Side-chain substitutions in a nanobody designed against an archease domain-containing protein

The target was an archease domain-containing protein from Synergistales, with the sequence: MPWKELPHTADAGLEIEADSAEGLVLESAKALYSFMFGEFSDLKPDQEDTIKIESLDLLELFVSWLNELLYIYDVRERIFYPRDVSIDLQGMRLSVNGNLCIPPKPVRAIKAVTYGSAEITTKPTWRFRVYLDL

The starting nanobody, numbered sequentially like the target, was: QVQLVETGGGLVQPGGSLRLSCAASGFNIAYSQMGWARQVPGKGLEWVSYITYKGSAYYQDSVKGRFTISRDNAKSTVYLQMNSLKPEDTAVYYCATRYHESDDSVLKLSWGQGTQVTVSS

Predicted starting complex, target first:
């Protein structure tokens, strides 16, 4: 598992590691969904979709990516399962193709992916640490 | 069609307080991330604070404990309460929104015109 749940107080934390920015986008979504749904299999795709996000900085871009996944779950009653990632690190733009899928039964509820105490580093590998408001 | 209008800037002495307001129209702020960025003279634009549609907030380290972001969805307004102001907080402050323009997953980032905050020692 290229991610782990951080040992922390009342809120939960995730730390995700990957070899590239694109990999970190994919692995962070997988980490979020593993936290929300536990182990699950055989997602039922509904339709294709694309997520596009722009920001001023890298950390906010990644936190907004995860909060958009929560938005799609909370508001559209679907999960977005990513397939292809394009990230422009100079312009701080993210474009992700994927499928909307019928969500599995959740094991944990998440109110938000928080921005506080979050950090992202790129050396020696891409690492994203983030906390969840439950 | 999306409009963000900042008010509440001005001149204040170090240690003083200001409350910025951002009136939003043309979209439903209840489902939008709202935020404040600032442009310090001669420097680029940086995030100061932002708040998710569910009320979770972020603050850059230099303003933590001094600034508070809040939202009033009924009035379509976002606030930034700035306490214990320092000369280094002098900047043009911009309200920003990340919103869904349609039912797809494309998030638009829009900006207000800005309001000047000057902290004079």
């Amino acid at each position: 598992m290229p991610w782990k749940e951080l040992p922390h107080t009342a809120d939960a934390g995730l730390e995700i590691e990957a070899d590239s920015a694109e990999g970190l986008v994919l692995e962070s979504a997988k980490a979020l969904y593993s936290f929300m749904f536990g182990e699950f299999s055989d997602l039922k795709p509904d339709q294709e979709d694309t997520i596009k996000i722009e920001s001023l900085d890298l950390l906010e871009l990644f936190v907004s990516w995860l909060n958009e996944l929560l938005y799609i779950y909370d508001v559209r009653e679907r999960i977005f399962y990513p397939r292809d990632v394009s990230i422009d690190l100079q312009g701080m733009r993210l474009s992700v193709n994927g499928n909307l899928c019928i969500p599995p039964k959740p094991v944990r509820a998440i109110k938000a992916v928080t921005y506080g105490s979050a950090e992202i580093t790129t050396k020696p590998t891409w690492r994203f640490r983030v906390y969840l408001d439950l | 069609q999306v409009q963000l209008v900042e008010t509440g800037g001005g001149l204040v002495q170090p240690g003083g307080s200001l409350r910025l307001s951002c009136a939003a129209s043309g979209f439903n702020i209840a489902y939008s991330q709202m935020g404040w960025a600032r442009q310090v003279p001669g420097k680029g634009l940086e995030w100061v604070s932002y708040i998710t549609y569910k009320g979770s907030a972020y603050y850059q380290d230099s303003v933590k404990g001094r600034f508070t972001i809040s939202r009033d969805n009924a009035k379509s307004t976002v606030y930034l309460q700035m306490n214990s102001l320092k000369p280094e907080d002098t900047a043009v402050y911009y309200c920003a929104t990340r919103y869904h323009e349609s039912d797809d997953s494309v998030l638009k980032l829009s900006w207000g015109q800005g309001t000047q905050v000057t902290v004079s020692s």

All structures and binding changes described here were predicted by computation, not observed in experiments.

1. The first mutant carried Leu107→Met in CDR3, where the leucine lay against target Ile53 and Glu68 and shared a backbone hydrogen bond with Lys52. Its predicted classification was affinity-neutral, and the starting design remained the incumbent, the best design so far. Methionine reproduced these contacts, suggesting that another flexible hydrophobic side chain served equally well.

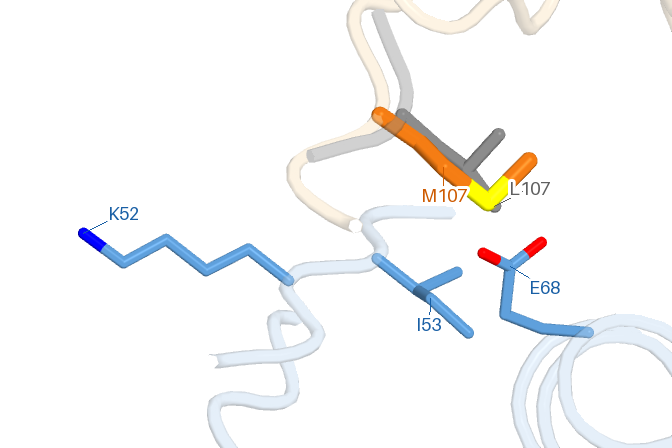
Leu107→Met, with the old side chain in gray, the new one in orange, and target Lys52, Ile53 and Glu68 in blue. Dashes in these pictures mark polar contacts in a single prediction; the text goes by what most predictions agree on, which may be fewer bonds.

2. Tyr50→Arg and Tyr58→His in CDR2 were combined with Leu107→Pro. Both tyrosines touched target Tyr115, Tyr50 also met Glu60, and Leu107 paired with target Lys52. The substitutions left the predicted hold on the target about as it was and were not retained. His58 bonded to the Tyr115 backbone, while proline, lacking an amide hydrogen, lost the Lys52 pairing, and binder Gln33 lost its bond to Glu60. Gains and losses may have cancelled.

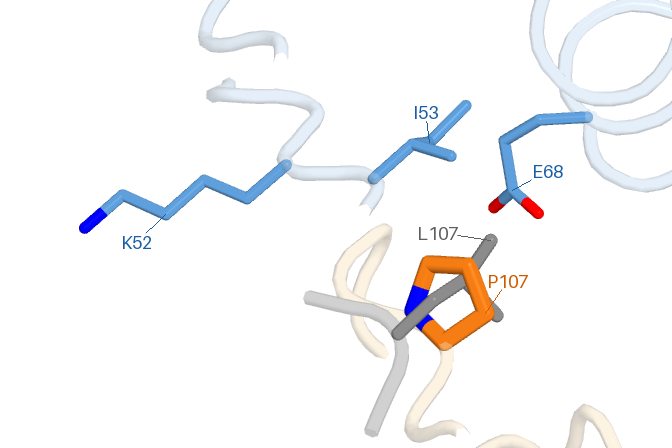
Leu107→Pro beside target Lys52, Ile53 and Glu68.

3. His100→Val replaced a CDR3 histidine that hydrogen-bonded to target Glu68 and rested against Tyr71. With this mutant, binding was expected to fall far below that of the incumbent. The binder could not be placed reliably, so no new contacts could be assigned. Valine offers neither a hydrogen-bonding side chain nor a flat ring, which plausibly accounted for the loss.

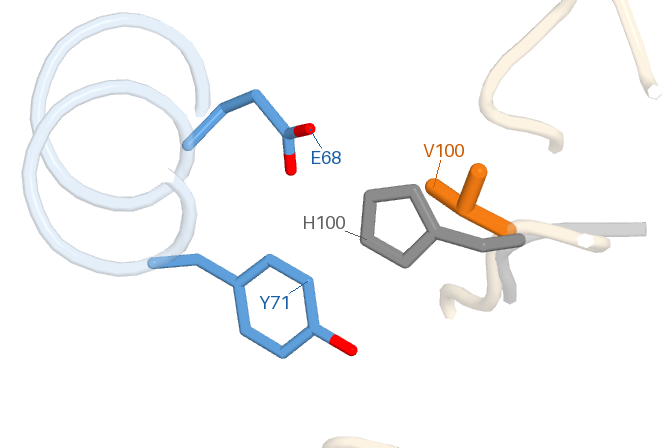
His100→Val with target Glu68 and Tyr71.

4. Arg98→Ala changed a CDR3 residue that formed a salt bridge with target Glu60 and a hydrogen bond to the Glu54 backbone. The prediction classed it as strongly affinity-reducing. Again no dependable bound arrangement emerged. Alanine can supply neither interaction, suggesting that this acidic part of the target called for a long, positively charged partner.

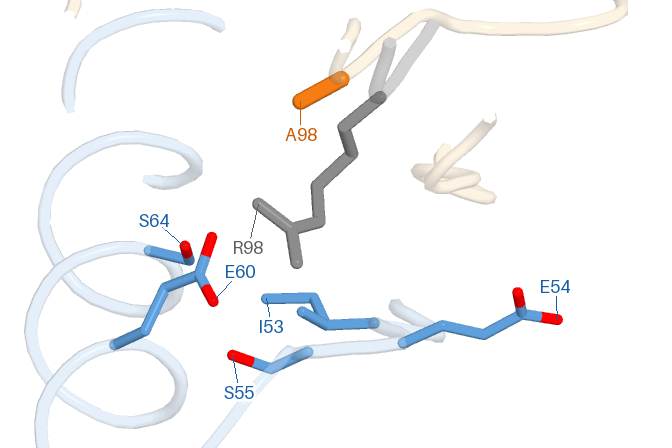
Arg98→Ala among target Ile53, Glu54, Ser55, Glu60 and Ser64.

5. Gln33→Tyr, Tyr53→Ser and Ser105→His altered all three CDRs. Gln33 hydrogen-bonded to target Glu60 and Tyr115, Tyr53 touched target Tyr71 and bonded to Asp74, and Ser105 bonded to target Asp49 and Arg76. The modelled hold became looser than the incumbent's. Tyr33 touched Tyr115 without the hydrogen bonds, and Ser53 made no lasting contact. These losses may have outweighed the bonds from His105 to target Glu68 and Arg76, although no substitution was isolated.

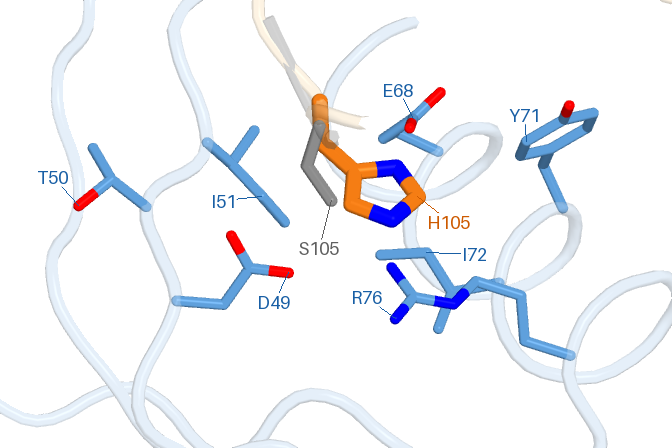
Ser105→His with nearby target residues, including Asp49, Glu68 and Arg76.

6. Leu107→His put a polar ring where leucine had met target Ile53 and Glu68. Binding was expected to stay level with the incumbent, which was kept. Histidine hydrogen-bonded to Glu68 but gave up Ile53, and both it and binder Ser105 lost their backbone pairing with target Lys52. The new bond, with small gains in CDR2, perhaps compensated.

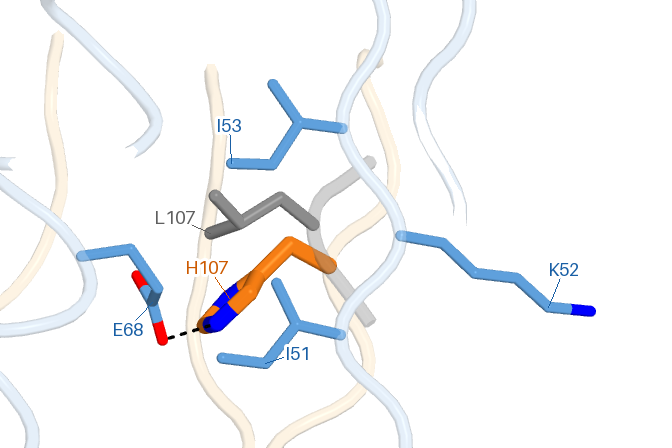
Leu107→His beside target Ile51, Lys52, Ile53 and Glu68.

7. Ser56→Tyr, Asp103→Pro and Leu107→Ile came together. Ser56 only grazed target Ala112, Thr114 and Asp133, Asp103 had no persistent partner, and Leu107 lay against target Ile53 and Glu68. The computed classification was affinity-neutral, and the mutant was set aside. Tyr56 reached target Lys111, Pro103 stayed free, and Ile107 kept the leucine's contacts while adding a backbone bond to target Glu54. Loss of the bond from binder Gln33 to target Glu60 may have offset these additions.

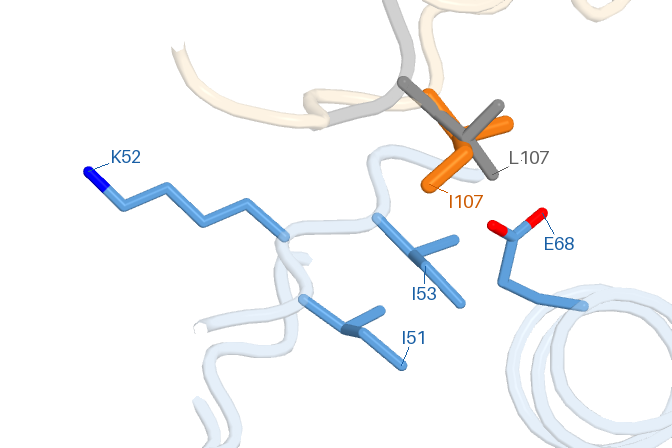
Leu107→Ile with target Ile51, Lys52, Ile53 and Glu68.

8. Tyr31→Leu replaced a CDR1 ring that leaned on target Tyr71 and Val75. It left the predicted hold tighter, and this mutant became the incumbent. Leucine merely brushed Tyr71, so the contacts did not explain the gain. One possibility is that the smaller side chain let neighbouring loops settle more comfortably.

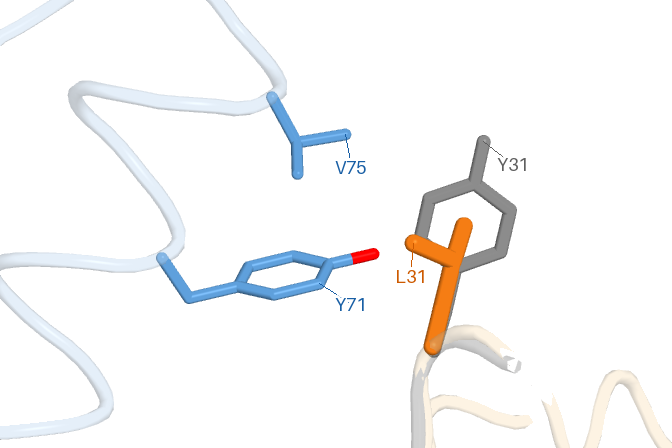
Tyr31→Leu near target Tyr71 and Val75.

9. Tyr58→Trp, Arg98→Lys and Leu107→Val were added to the Leu31 design. In it, Tyr58 touched target Tyr115, Arg98 engaged target Ile53, Glu54, Glu60 and Ser64, and Leu107 met target Lys52, Ile53 and Glu68. Binding was expected to increase over the incumbent, and all three were carried forward. Trp58 and Val107 kept their predecessors' partners. Lys98 left Ile53 and lay along Glu60, preserving the salt bridge and the hydrogen bonds to Ser64 and the Glu54 backbone. A broader ring, a slimmer cation or valine's preference for extended backbones could each have helped, but their effects were not separated.

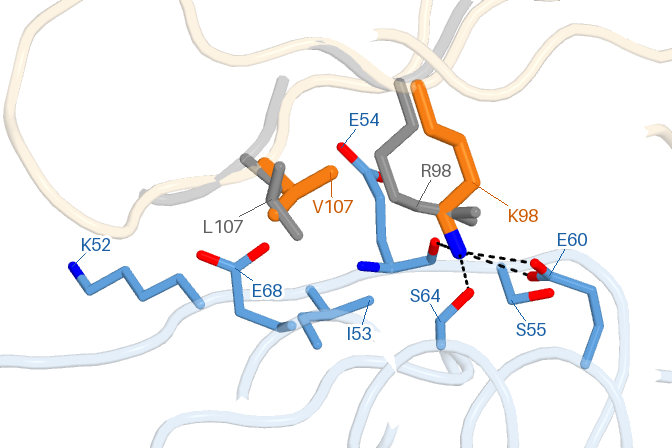
Arg98→Lys and Leu107→Val with target residues including Lys52, Glu54, Glu60, Ser64 and Glu68.

10. Ile29→Phe accompanied Ser105→His and Val106→Ile. Ile29 had no stable target contact, Ser105 bonded to target Asp49 and Arg76 and touched Ile51, and Val106 rested on target Lys52. The modelled hold was essentially unchanged, so the incumbent stood. Phe29 found no partner and Ile106 stayed on Lys52. His105 preserved the serine's bonds and also reached target Ile72 and Leu100, but the added surface apparently brought little in this combination.

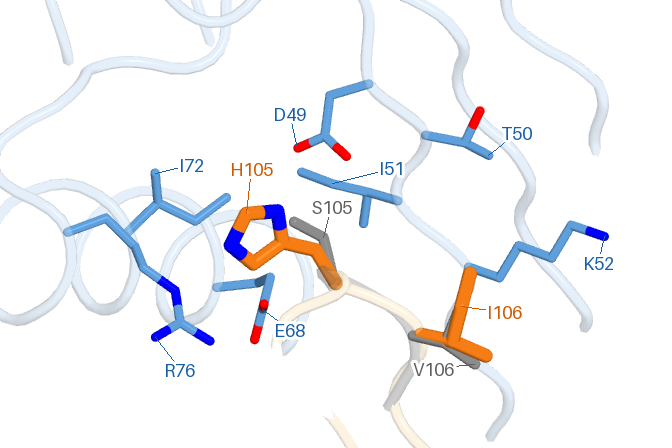
Ser105→His and Val106→Ile near target Asp49, Ile51, Lys52, Ile72 and Arg76.

11. Leu109→Pro altered a residue near the end of CDR3 that lay against target Glu54. The predicted classification was strongly affinity-reducing. Proline still touched Glu54, but target Ser55 lost the hydrogen bond it had with framework Trp47 in the incumbent and bonded to binder Lys98 instead. Proline's constrained backbone may have distorted this end of the loop, since the contact changes alone seemed too modest for the effect.

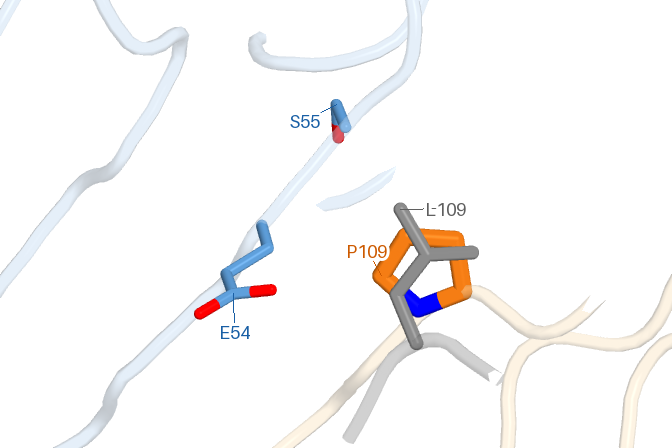
Leu109→Pro beside target Glu54 and Ser55.

12. Ser102→Gly, at a CDR3 position without a regular partner, was combined with Ser105→His and Val106→Ile, whose original residues met target Asp49, Ile51, Lys52 and Arg76. The computed hold was looser than the incumbent's. Ile106 stayed on Lys52, and His105 bonded to Asp49 but only touched Arg76. CDR3 gained backbone bonds to target Glu54, while binder Trp47 lost its bond to target Ser55. Because the same pair had been tolerated alongside Phe29, added flexibility from glycine was a plausible, unproven cause.

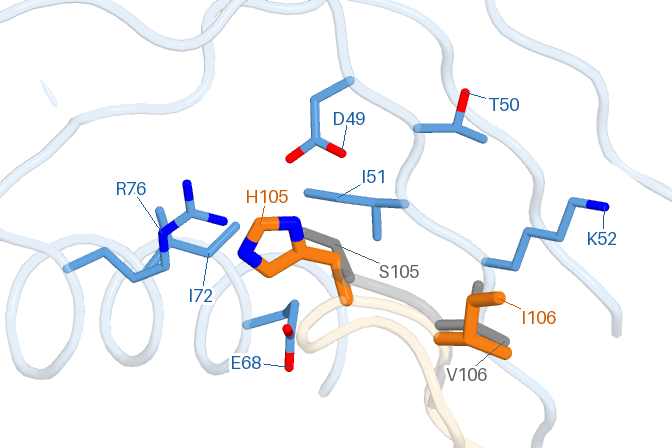
Ser105→His and Val106→Ile with target Asp49, Ile51, Lys52, Ile72 and Arg76.

13. Thr52→Phe, Tyr53→Ala and Asp103→Ala changed residues that respectively touched target Tyr115, lay against Tyr71 and skimmed Arg76. Binding was expected to decrease sharply relative to the incumbent. Phe52 met target Ala112 and Thr114 instead, Ala53 lost contact, and Ala103 remained marginal. Despite a new bond from binder Ser56 to target Asp133, binder Gln33, Trp47 and Lys54 lost their bonds to target Tyr115, Ser55 and Lys111. Adding bulk at one position while removing it next door may have unseated CDR2.

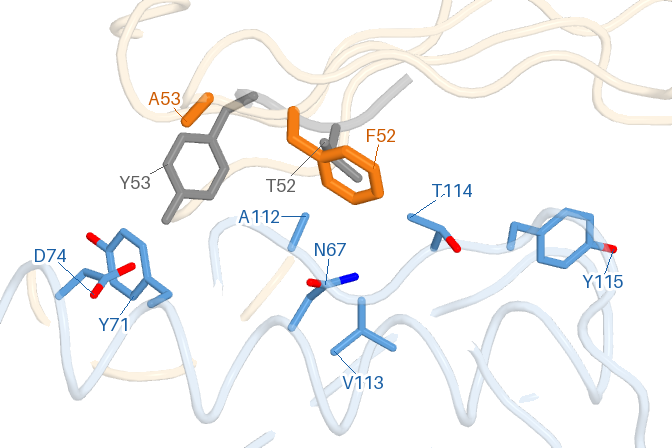
Thr52→Phe and Tyr53→Ala among target residues including Tyr71, Ala112, Thr114 and Tyr115.

14. Leu109→Lys introduced a positive charge where leucine had rested on target Glu54. The prediction classed this mutant as strongly affinity-reducing. Lysine formed a salt bridge with target Glu60 instead, binder Trp47 switched its hydrogen bond from target Ser55 to Glu60, and binder Gln33 lost its bonds to target Glu60 and Tyr115. The extra cation probably disturbed a polar network already served by binder Lys98.

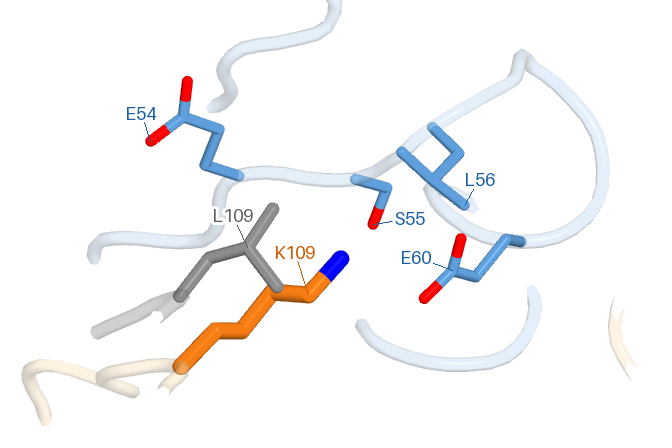
Leu109→Lys with target Glu54, Ser55, Leu56 and Glu60.

15. Tyr50→Phe, Tyr53→Arg and Ser105→Arg were made together. Tyr50 touched target Glu60 and Tyr115, Tyr53 met target Tyr71, and Ser105 bridged target Asp49 and Arg76. They left the predicted hold far looser. Phe50 and Arg53 kept the old contacts, and Arg53 and Arg105 formed salt bridges with target Asp74 and Asp49, respectively. However, Arg105 lost target Arg76 and Ile51, and binder Trp47 lost its bond to target Ser55. Crowding or repulsion near Arg76 may have contributed, though no single substitution could be blamed.

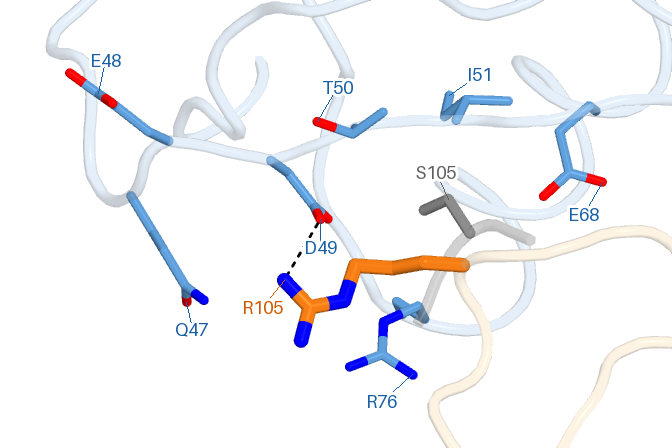
Ser105→Arg with surrounding target residues, including Asp49, Ile51 and Arg76.

16. Val106→Ile alone enlarged the side chain lying against target Lys52. Binding was expected to remain level, and valine was retained. Isoleucine made the same contact, while binder Lys98 lay less closely against target Glu60 but kept the salt bridge. The extra carbon apparently found nothing useful to fill.

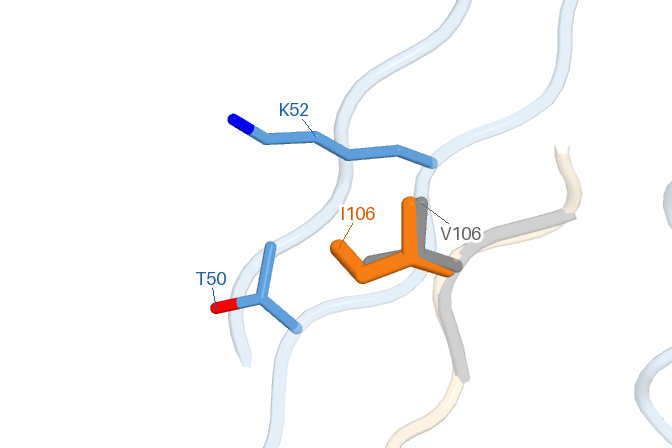
Val106→Ile beside target Thr50 and Lys52.

17. Ser56→Thr, Val106→Arg and Leu109→Tyr were combined. Ser56 lightly contacted target Ala112, Thr114 and Tyr115, while Val106 and Leu109 rested on target Lys52 and Glu54. The computed classification was strongly affinity-reducing. Thr56 bonded to target Asp133 and Tyr109 to the Glu54 backbone, but Arg106 only grazed target Thr50 and Lys52, and binder Gln33 and Trp47 lost their hydrogen bonds to the target. Like charges near Lys52, or the bulk of Tyr109, may have displaced the binder.

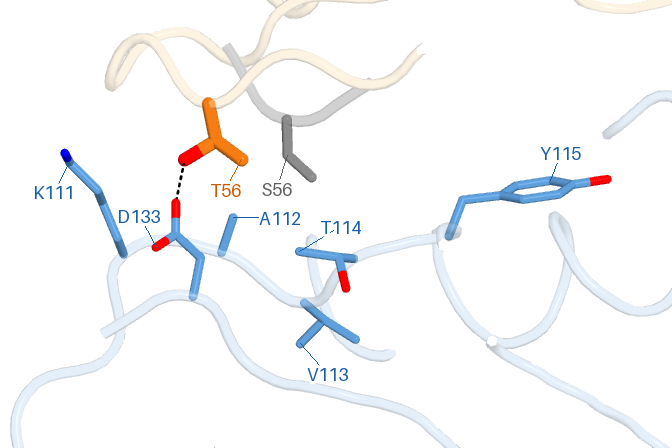
Ser56→Thr near target Lys111, Ala112, Thr114, Tyr115 and Asp133.

The best design overall was mutant 9, which carried Tyr31→Leu, Tyr58→Trp, Arg98→Lys and Leu107→Val. It had a confidently modelled interface and was predicted to bind far better than the starting nanobody.

Its sequence was: QVQLVETGGGLVQPGGSLRLSCAASGFNIALSQMGWARQVPGKGLEWVSYITYKGSAWYQDSVKGRFTISRDNAKSTVYLQMNSLKPEDTAVYYCATKYHESDDSVVKLSWGQGTQVTVSS

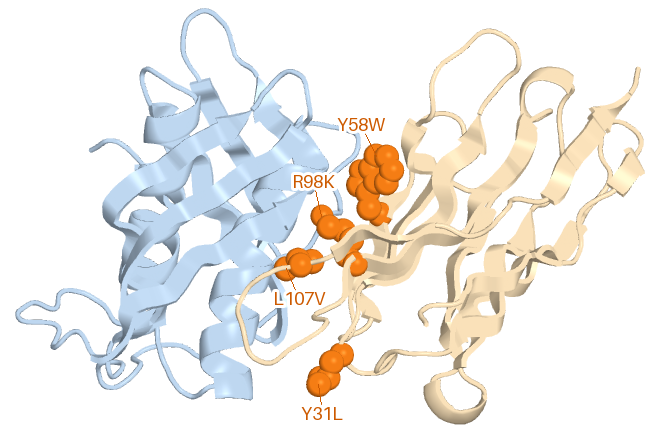
The final complex, with the target in pale blue, the binder in pale orange, and side chains that differ from the start as orange spheres.

Against this target, the predictions favored a CDR3 with a cation at position 98 for target Glu60 and histidine at 100 for target Glu68 and Tyr71. Binder positions 105 and 107 paired through their backbones with the target strand at Lys52. Serine sufficed at 105 to bridge target Asp49 and Arg76, valine or isoleucine suited 106, and 107 tolerated varied side chains, with valine in the best design.

Outside CDR3, the favored binder had leucine rather than tyrosine at 31. Its Gln33, Thr52 and aromatic residues at 50 and 58 surrounded target Tyr115, its Tyr53 met target Tyr71, and its Lys54 paired with target Asp74. Framework Leu45, Trp47 and Trp111 covered target Leu56, although neither they nor Lys54 were varied.

The predictions disfavored small nonpolar replacements at binder positions 98 and 100 and every mutant that replaced Leu109. Mutants replacing Tyr53 also fared poorly, though always with other substitutions present. Extra salt bridges or hydrogen bonds did not improve predicted binding when they came with the loss of the bonds from binder Gln33 to target Tyr115 or from binder Trp47 to target Ser55.